# Designing a nanobody against a Flavobacteriales DUF1801 protein

The nanobody covers a surface of strands and adjoining loops on a DUF1801 domain-containing protein from Flavobacteriales. Leucine, methionine and aromatic side chains offer nonpolar contact there, alongside lysines and small polar residues. All structures and binding outcomes described here are computed by a predictive model, not measured.

Target sequence: MHILHELILKIMPDAQLWFLDGKNNEGKIISNPNIGYGLLNLHYTGGKTKAFYQIGMSANTGGISLYIMGIKDKAYLAQTFARQLGKANVSGYCIHFKSLKDLNMTVLEEIIRFGSGPK

Starting nanobody: QVQLQESGGGLVQAGGSLRLSCAASGTTISNYFLGWYRQAPGKEREFVATIFLDILIDYADSVKGRFTISRDNAKNTVYLQMNSLKPEDTAVYYCAVSDPFDPDFDYWGQGTQVTVSS

Folding the sequences together gives this model.
Amino acid sequence: MHILHELILKIMPDAQLWFLDGKNNEGKIISNPNIGYGLLNLHYTGGKTKAFYQIGMSANTGGISLYIMGIKDKAYLAQTFARQLGKANVSGYCIHFKSLKDLNMTVLEEIIRFGSGPK
Amino acid sequence: QVQLQESGGGLVQAGGSLRLSCAASGTTISNYFLGWYRQAPGKEREFVATIFLDILIDYADSVKGRFTISRDNAKNTVYLQMNSLKPEDTAVYYCAVSDPFDPDFDYWGQGTQVTVSS
């Protein structure tokens, strides 16, 4: 994850960082831990909002997930990037892959630049 | 269009458990906020739990440690496991699907009654 982290920081050098351990208030793991970059608003049902990251990543034994937030068209990421990206699963907000060496790094950088901007 | 159907409500004694289900049609739920809300008689509807992707799960303070939200994308269904139920959990429980990046995308189920006797 170090290489991907450094790439994101290169593109988003002033981004707010998020360290989410995936634990509830009792210390139990309820979601995957993740690192986040940047800032946007999530709109909850009932008109409330919550600050969240623009780009996130998590890792487990199954691979690495890169999350690109702020997308209204849930097909956009796959339609725009999946054919050129390499060995990855792309759906909705998520790019899932086992190793960075399976990816076209130019396309991955393009995805991160897209995720860092207004959408 | 998008339709949500809750099930699993009923009458249970304090300390008991129930599992609510919410089956969705007209959209795949995988890319949206999935949530549970509840409304007791004479009170405003209140937030209970939400899940978004594999990266955000949140609960109201009053249910933390007792309730667990989960989902099954293959069945297009969201769940609420309610353990250690208390009389103050008595309410109509609603599931909701919303898009955190489109405030106009907001759909609700019809609700299922949960009654916790002391």

Numbering is sequential along each chain, with no antibody scheme applied. Target residues are always labelled as such; all others belong to the nanobody. Each round modifies the working design, the best so far.

Initially, F101 of CDR3 lies against target L40, L42, M69, G70 and Y93, and I55 of CDR2 against target N34, F52, Y53 and Y67. D58 and D99 form salt bridges with target K50 and K74, respectively.

## Round 1: Y32N, L53R and D54Y

Together, Y32N, L53R and D54Y are predicted to improve binding. In CDR1, N32 hydrogen-bonds to target K74, which the tyrosine only rested against. In CDR2, R53 keeps the leucine's contact with target Y67 but trades target Y93 for C94. Y54 lies against target N32 and makes a backbone hydrogen bond with it, where the aspartate hardly reached the surface. Nearby, N31 gains a hydrogen bond to target S91.

This round cannot apportion the credit, and all three substitutions enter the working design.

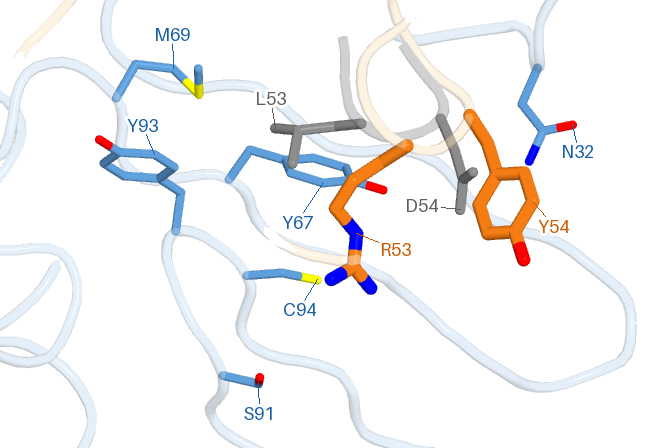
L53R and D54Y near target N32, Y67, S91 and C94, with old side chains gray, new ones orange and target residues blue. Each close-up shows one of several predicted models, with close polar atoms joined by dashes; the description keeps to bonds found in a majority of the models.

## Round 2: N31S, F52Y and F101M

The variant with N31S, F52Y and F101M scores below the working design. The shorter S31 loses the hydrogen bond to target S91, and M101 no longer reaches target L40. Y52 keeps the phenylalanine's contacts and adds target Y67. Either loss could outweigh that gain, and the set is dropped.

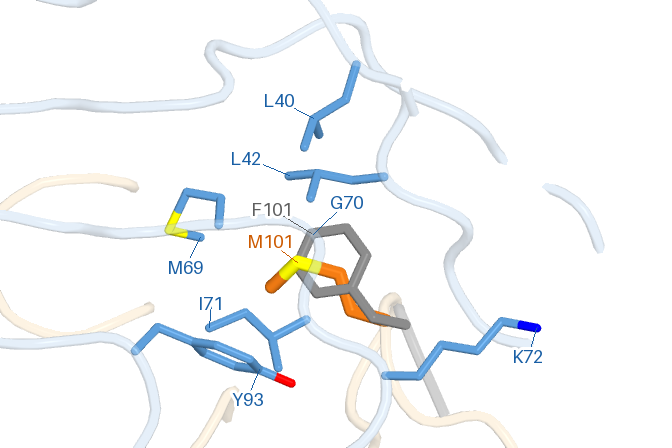
F101M beside target L40, L42, M69 and Y93.

## Round 3: L56M, F101L and D106N

Combining L56M, F101L and D106N is predicted to be harmful. M56 extends to target L42, but L101 loses target G70, and N106 gives up the aspartate's hydrogen bond to target T45. Leucine may fill the space less well than a flat ring, although its effect is not isolated. None is kept.

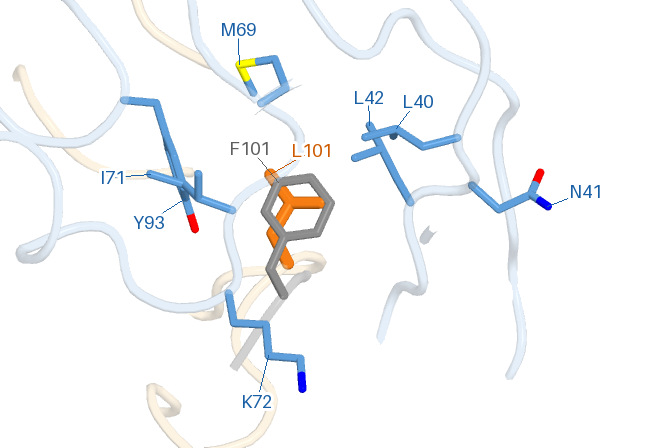
F101L among target L40, L42, M69 and Y93.

## Round 4: Y54W, D58E and F105W

With Y54W, D58E and F105W, the design is far inferior by the score. W54 preserves the contacts with target N32, and position 105 only grazes target K74 with either ring. In the working design, D58 pairs with both target K48 and K50. The longer E58 keeps K50 but exchanges K48 for a hydrogen bond to target Y44, which framework F47 stops touching. Poorer charge pairing or the bulkier rings may be responsible, and all are discarded.

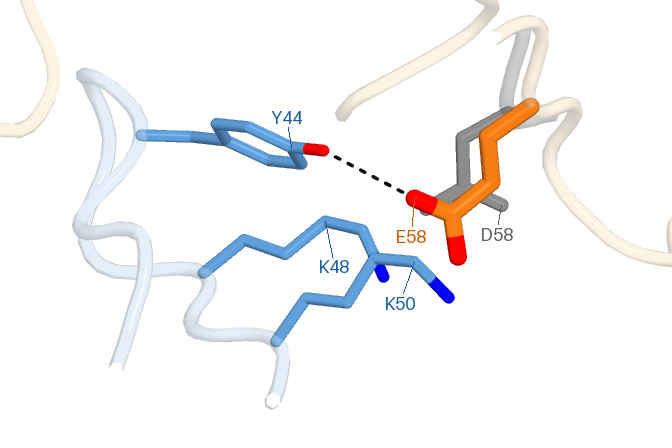
D58E with target Y44, K48 and K50.

## Round 5: Y54Q, I55Q and P100S

Y54Q, I55Q and P100S are predicted to impair binding severely. Q54 shifts from target N32 to I30 and S31. Q55 hydrogen-bonds to target N34 and Y53 but loses target F52, while S100 lacks the proline's steady contact with target L42 and H43. The new polar bonds apparently do not repay the lost nonpolar contact, so the working design stands.

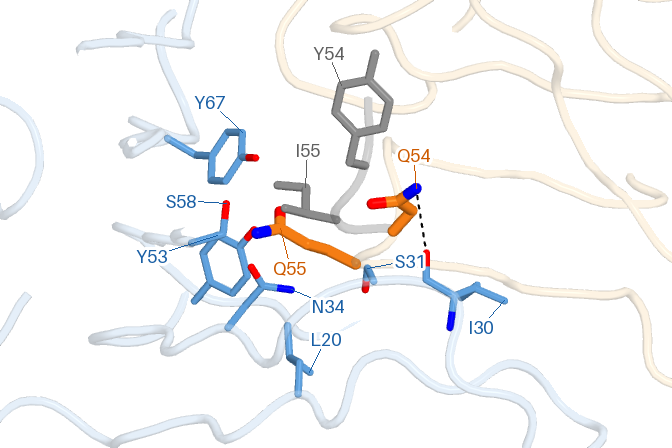
I55Q and Y54Q near target I30, S31, N34, Y53 and Y67.

## Round 6: F101Y

F101Y alone scores far below the working design and is rejected. The tyrosine touches the same residues as the phenylalanine, while F33 loses target M69 and D58 loses target K48. The local contacts do not explain so large a drop. One possibility is that the added hydroxyl is costly to accommodate in this mostly nonpolar site.

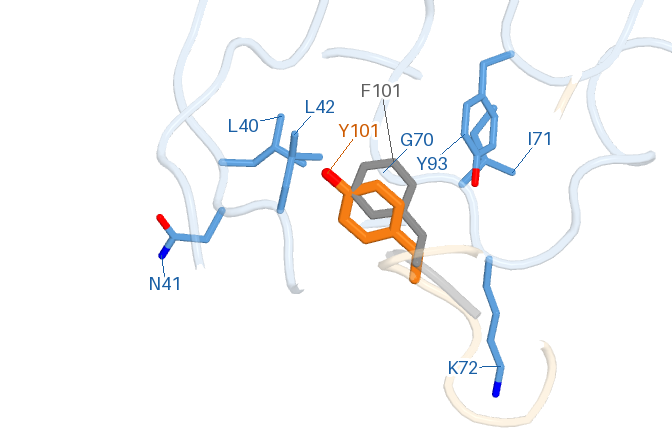
F101Y beside target L40, L42, G70 and Y93.

## Round 7: Y54N

Y54N is predicted to be harmful and is not adopted. Asparagine retains the backbone bond and contact with target N32, and even adds a hydrogen bond with target S31. Since backbone bonds need no particular side chain, the tyrosine's advantage may lie in its broad ring.

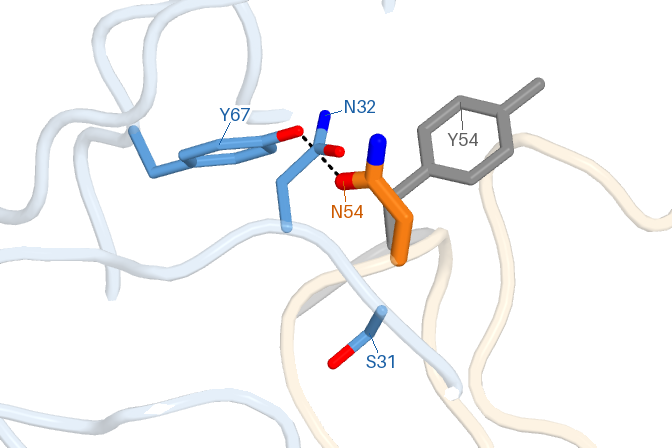
Y54N near target S31, N32 and Y67.

## Round 8: I55F, D99M and D106Q

The combination of I55F, D99M and D106Q is greatly inferior by the score and is set aside. The model cannot place this variant reliably, so its contacts are unknown. The substitutions enlarge the closely surrounded I55, remove D99's bonds to target K74 and Y93, and alter a hydrogen-bond partner of target T45. Any of these could matter.

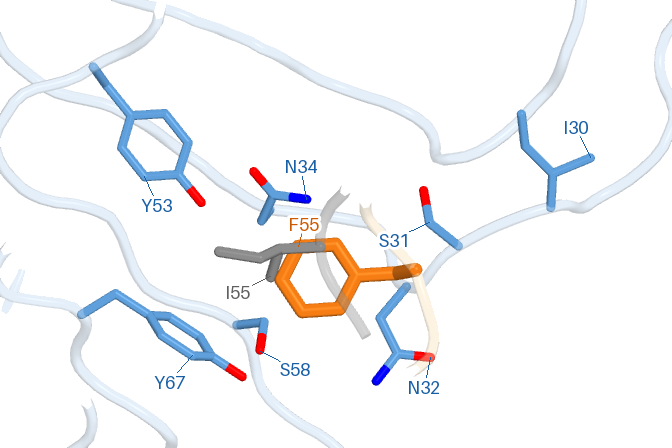
I55F laid onto the earlier design's pose, near target N34, Y53 and Y67.

## Round 9: D58G, D99Y and D102S

Predicted binding is strongly impaired by D58G, D99Y and D102S, and no dependable arrangement of the complex emerges. The replaced aspartates face lysines: D58 meets target K48 and K50, D99 target K74, and D102 target K72. Loss of this charge complementarity is a plausible cause. The aspartates stay.

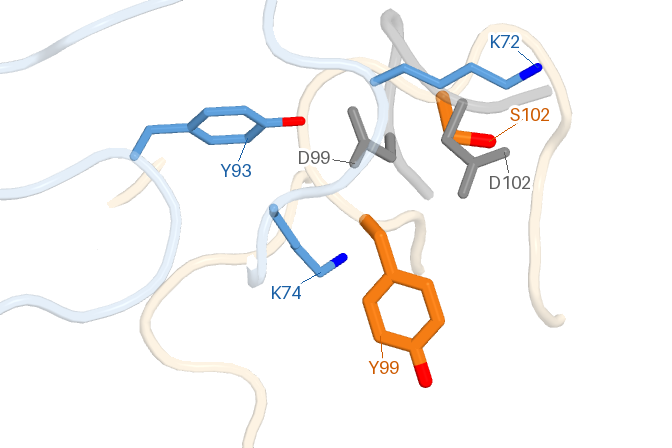
D99Y and D102S laid onto the earlier design's pose, near target K72, K74 and Y93.

## Round 10: Y54Q

On its own, Y54Q scores below the working design. Glutamine keeps the backbone bond and contact with target N32, but L56 loses target K50 and D58 loses target K48. As in round 7, an amide does not match the tyrosine, which may help seat the CDR2 loop and is retained.

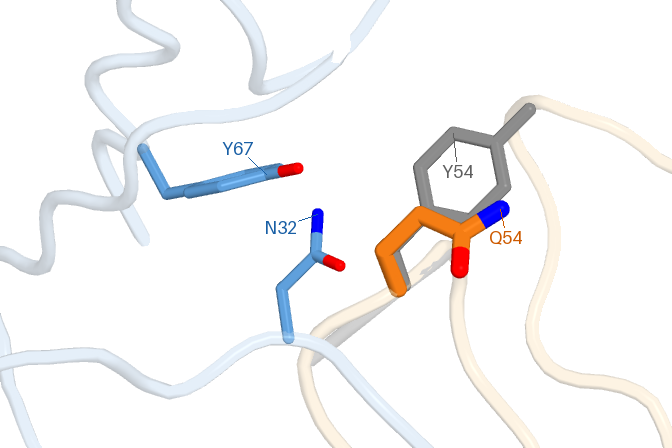
Y54Q with target N32 and Y67.

## Round 11: Y54N, S98I and F101Y

Y54N, S98I and F101Y are jointly predicted to impair binding and are not carried forward. N54 adds a hydrogen bond to target Y67, and I98 reaches target Y44, whereas the serine only brushed target T45. Y101 bonds to the backbone of target G70 but loses target M69, and D99 loses its bonds to target K74 and Y93. The penalty is milder than for F101Y alone, suggesting that a substitution's cost depends on what accompanies it.

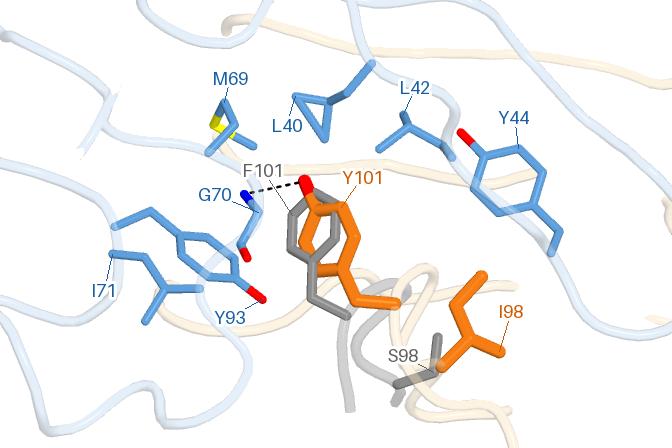
F101Y and S98I near target L42, Y44, M69, G70 and Y93.

## Round 12: F33S

F33S is predicted to be very harmful, and the nanobody's placement becomes uncertain. In the working design, this CDR1 ring covers target L42 and M69, both also touched by F101. A small, polar serine probably leaves a gap in that nonpolar cluster. F33 remains.

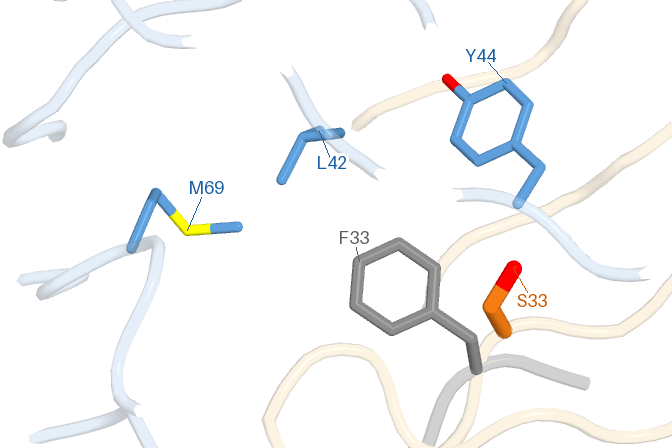
F33S near target L42, Y44 and M69.

## Round 13: R53L

Restoring the original leucine with R53L is far inferior by the score. L53 returns from target C94 to Y93, N31 loses its hydrogen bond to target S91, and F33 loses target M69. These shifts reverse several seen in round 1, suggesting that arginine helps position the neighboring CDR1 as well as making its own contacts. R53 is kept.

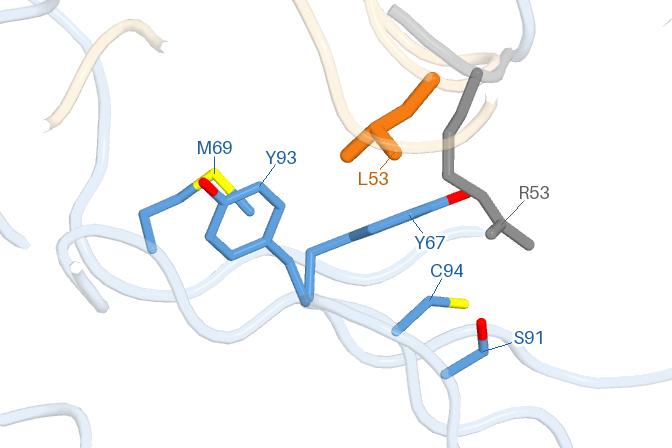
R53L with target Y67, S91, Y93 and C94.

## Round 14: I55F

By itself, I55F scores far below the working design and leaves the binding geometry unresolved. Isoleucine fits among target N34, F52, Y53 and Y67, where a rigid ring may be too large despite being nonpolar. This substitution could be enough to account for round 8, and it is rejected.

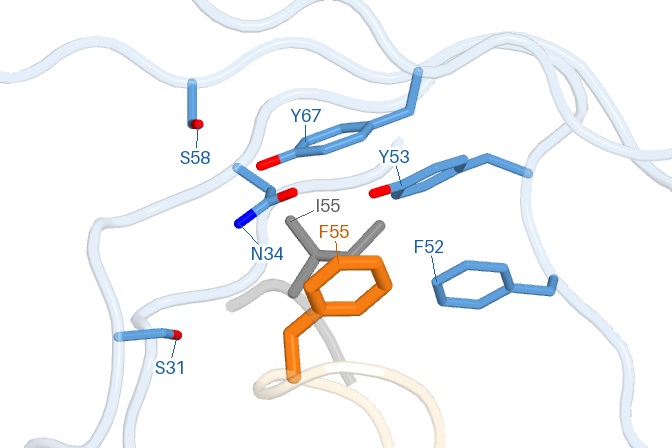
I55F beside target N34, F52, Y53 and Y67.

## Round 15: S98E

S98E is predicted to be helpful. Serine scarcely reaches target T45, whereas the longer glutamate hydrogen-bonds to both its backbone and its side chain. F33 also gains target Y93, and P100 gains target Y44. The new anchor apparently outweighs the loss of D99's salt bridge with target K74 and D106's hydrogen bond to target T45. E98 joins the working design.

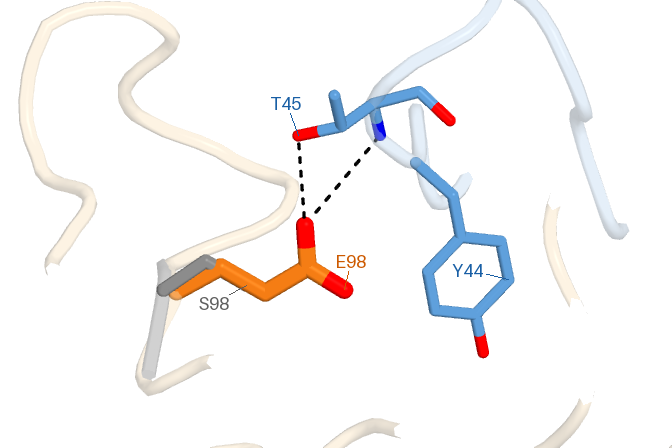
S98E next to target Y44 and T45.

## Round 16: N31D, Y54N and F101Y

Adding N31D, Y54N and F101Y puts the score far below that of the updated working design. D31 still bonds to target S91, and N54 and Y101 keep their predecessors' contacts. However, E98 loses its bond to the backbone of target T45, and D99 leaves target K74. The result agrees with the separate penalties for Y54N and F101Y, leaving the effect of N31D unknown. None is adopted.

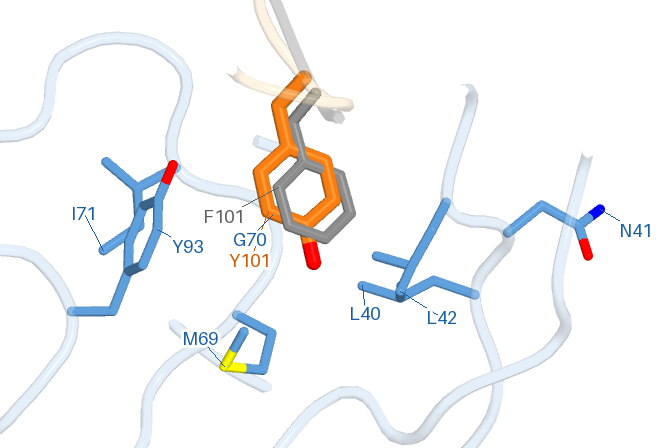
F101Y among target L40, L42, M69, G70 and Y93.

## Round 17: T50K, Y54R and I57V

T50K, Y54R and I57V are predicted to be highly harmful, and the model finds no trustworthy orientation. The original side chains touch target Y44, N32 and I30, respectively. Added positive charge may suit this lysine-bearing surface poorly, and valine shortens a nonpolar contact, but the causes cannot be separated. The working design is unchanged.

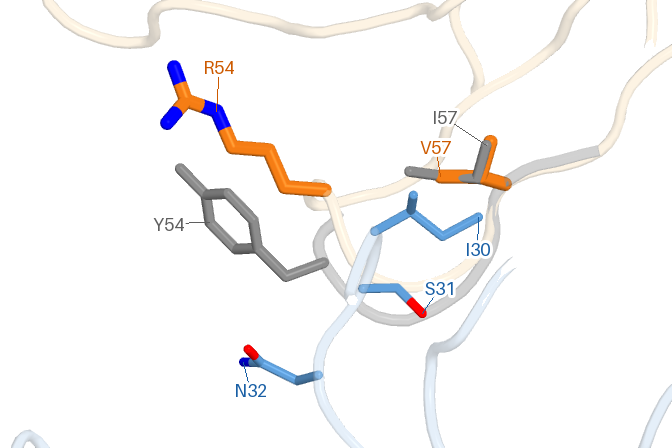
Y54R and I57V laid onto the earlier design's pose, near target I30, S31 and N32.

## Round 18: F52M, I57V and D99N

The variant carrying F52M, I57V and D99N is far inferior by the score, and its contacts cannot be assigned reliably. It removes a ring from target Y67, M69 and Y93, trims the side chain against target I30, and neutralizes a charge beside target K74. Each could contribute, and none is retained.

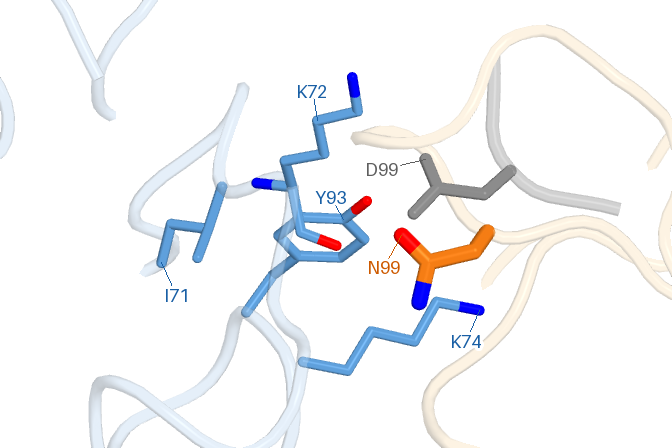
D99N laid onto the earlier design's pose, near target K72, K74 and Y93.

## The resulting design

The best design is that of round 15, carrying Y32N, L53R, D54Y and S98E. It scores far above the starting nanobody, and its interface is predicted with confidence.

Final sequence: QVQLQESGGGLVQAGGSLRLSCAASGTTISNNFLGWYRQAPGKEREFVATIFRYILIDYADSVKGRFTISRDNAKNTVYLQMNSLKPEDTAVYYCAVEDPFDPDFDYWGQGTQVTVSS

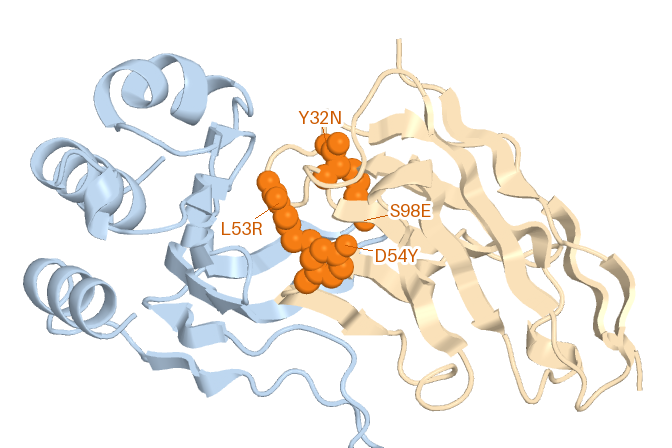
The whole final complex, with the target pale blue, the nanobody pale orange and side chains that differ from the start as orange spheres.

## What this target wants from a binder

The predictions favor a nonpolar center, with F33, F52 and F101 covering the patch around target L42, M69 and Y93. Single substitutions support phenylalanine over serine at 33 and over tyrosine at 101. They also favor a compact isoleucine at 55 over an aromatic ring.

Around this center, the predictions prefer arginine at 53 beside target Y67, S91 and C94, tyrosine at 54 against target N32, and glutamate at 98, long enough to hydrogen-bond with target T45. Evidence from combined substitutions alone is weaker, but it supports keeping N31 and N32 as hydrogen-bond partners, P100 against target L42 and H43, and aspartates at 58, 99 and 102 facing the target's lysines.

The changes to avoid, by these predictions, are shrinking the central rings or adding a hydroxyl at 101, enlarging position 55, placing leucine at 53 or an amide at 54, and stripping away the acidic rim. An extra hydrogen bond is not enough to favor a variant that gives up a well-fitting side chain.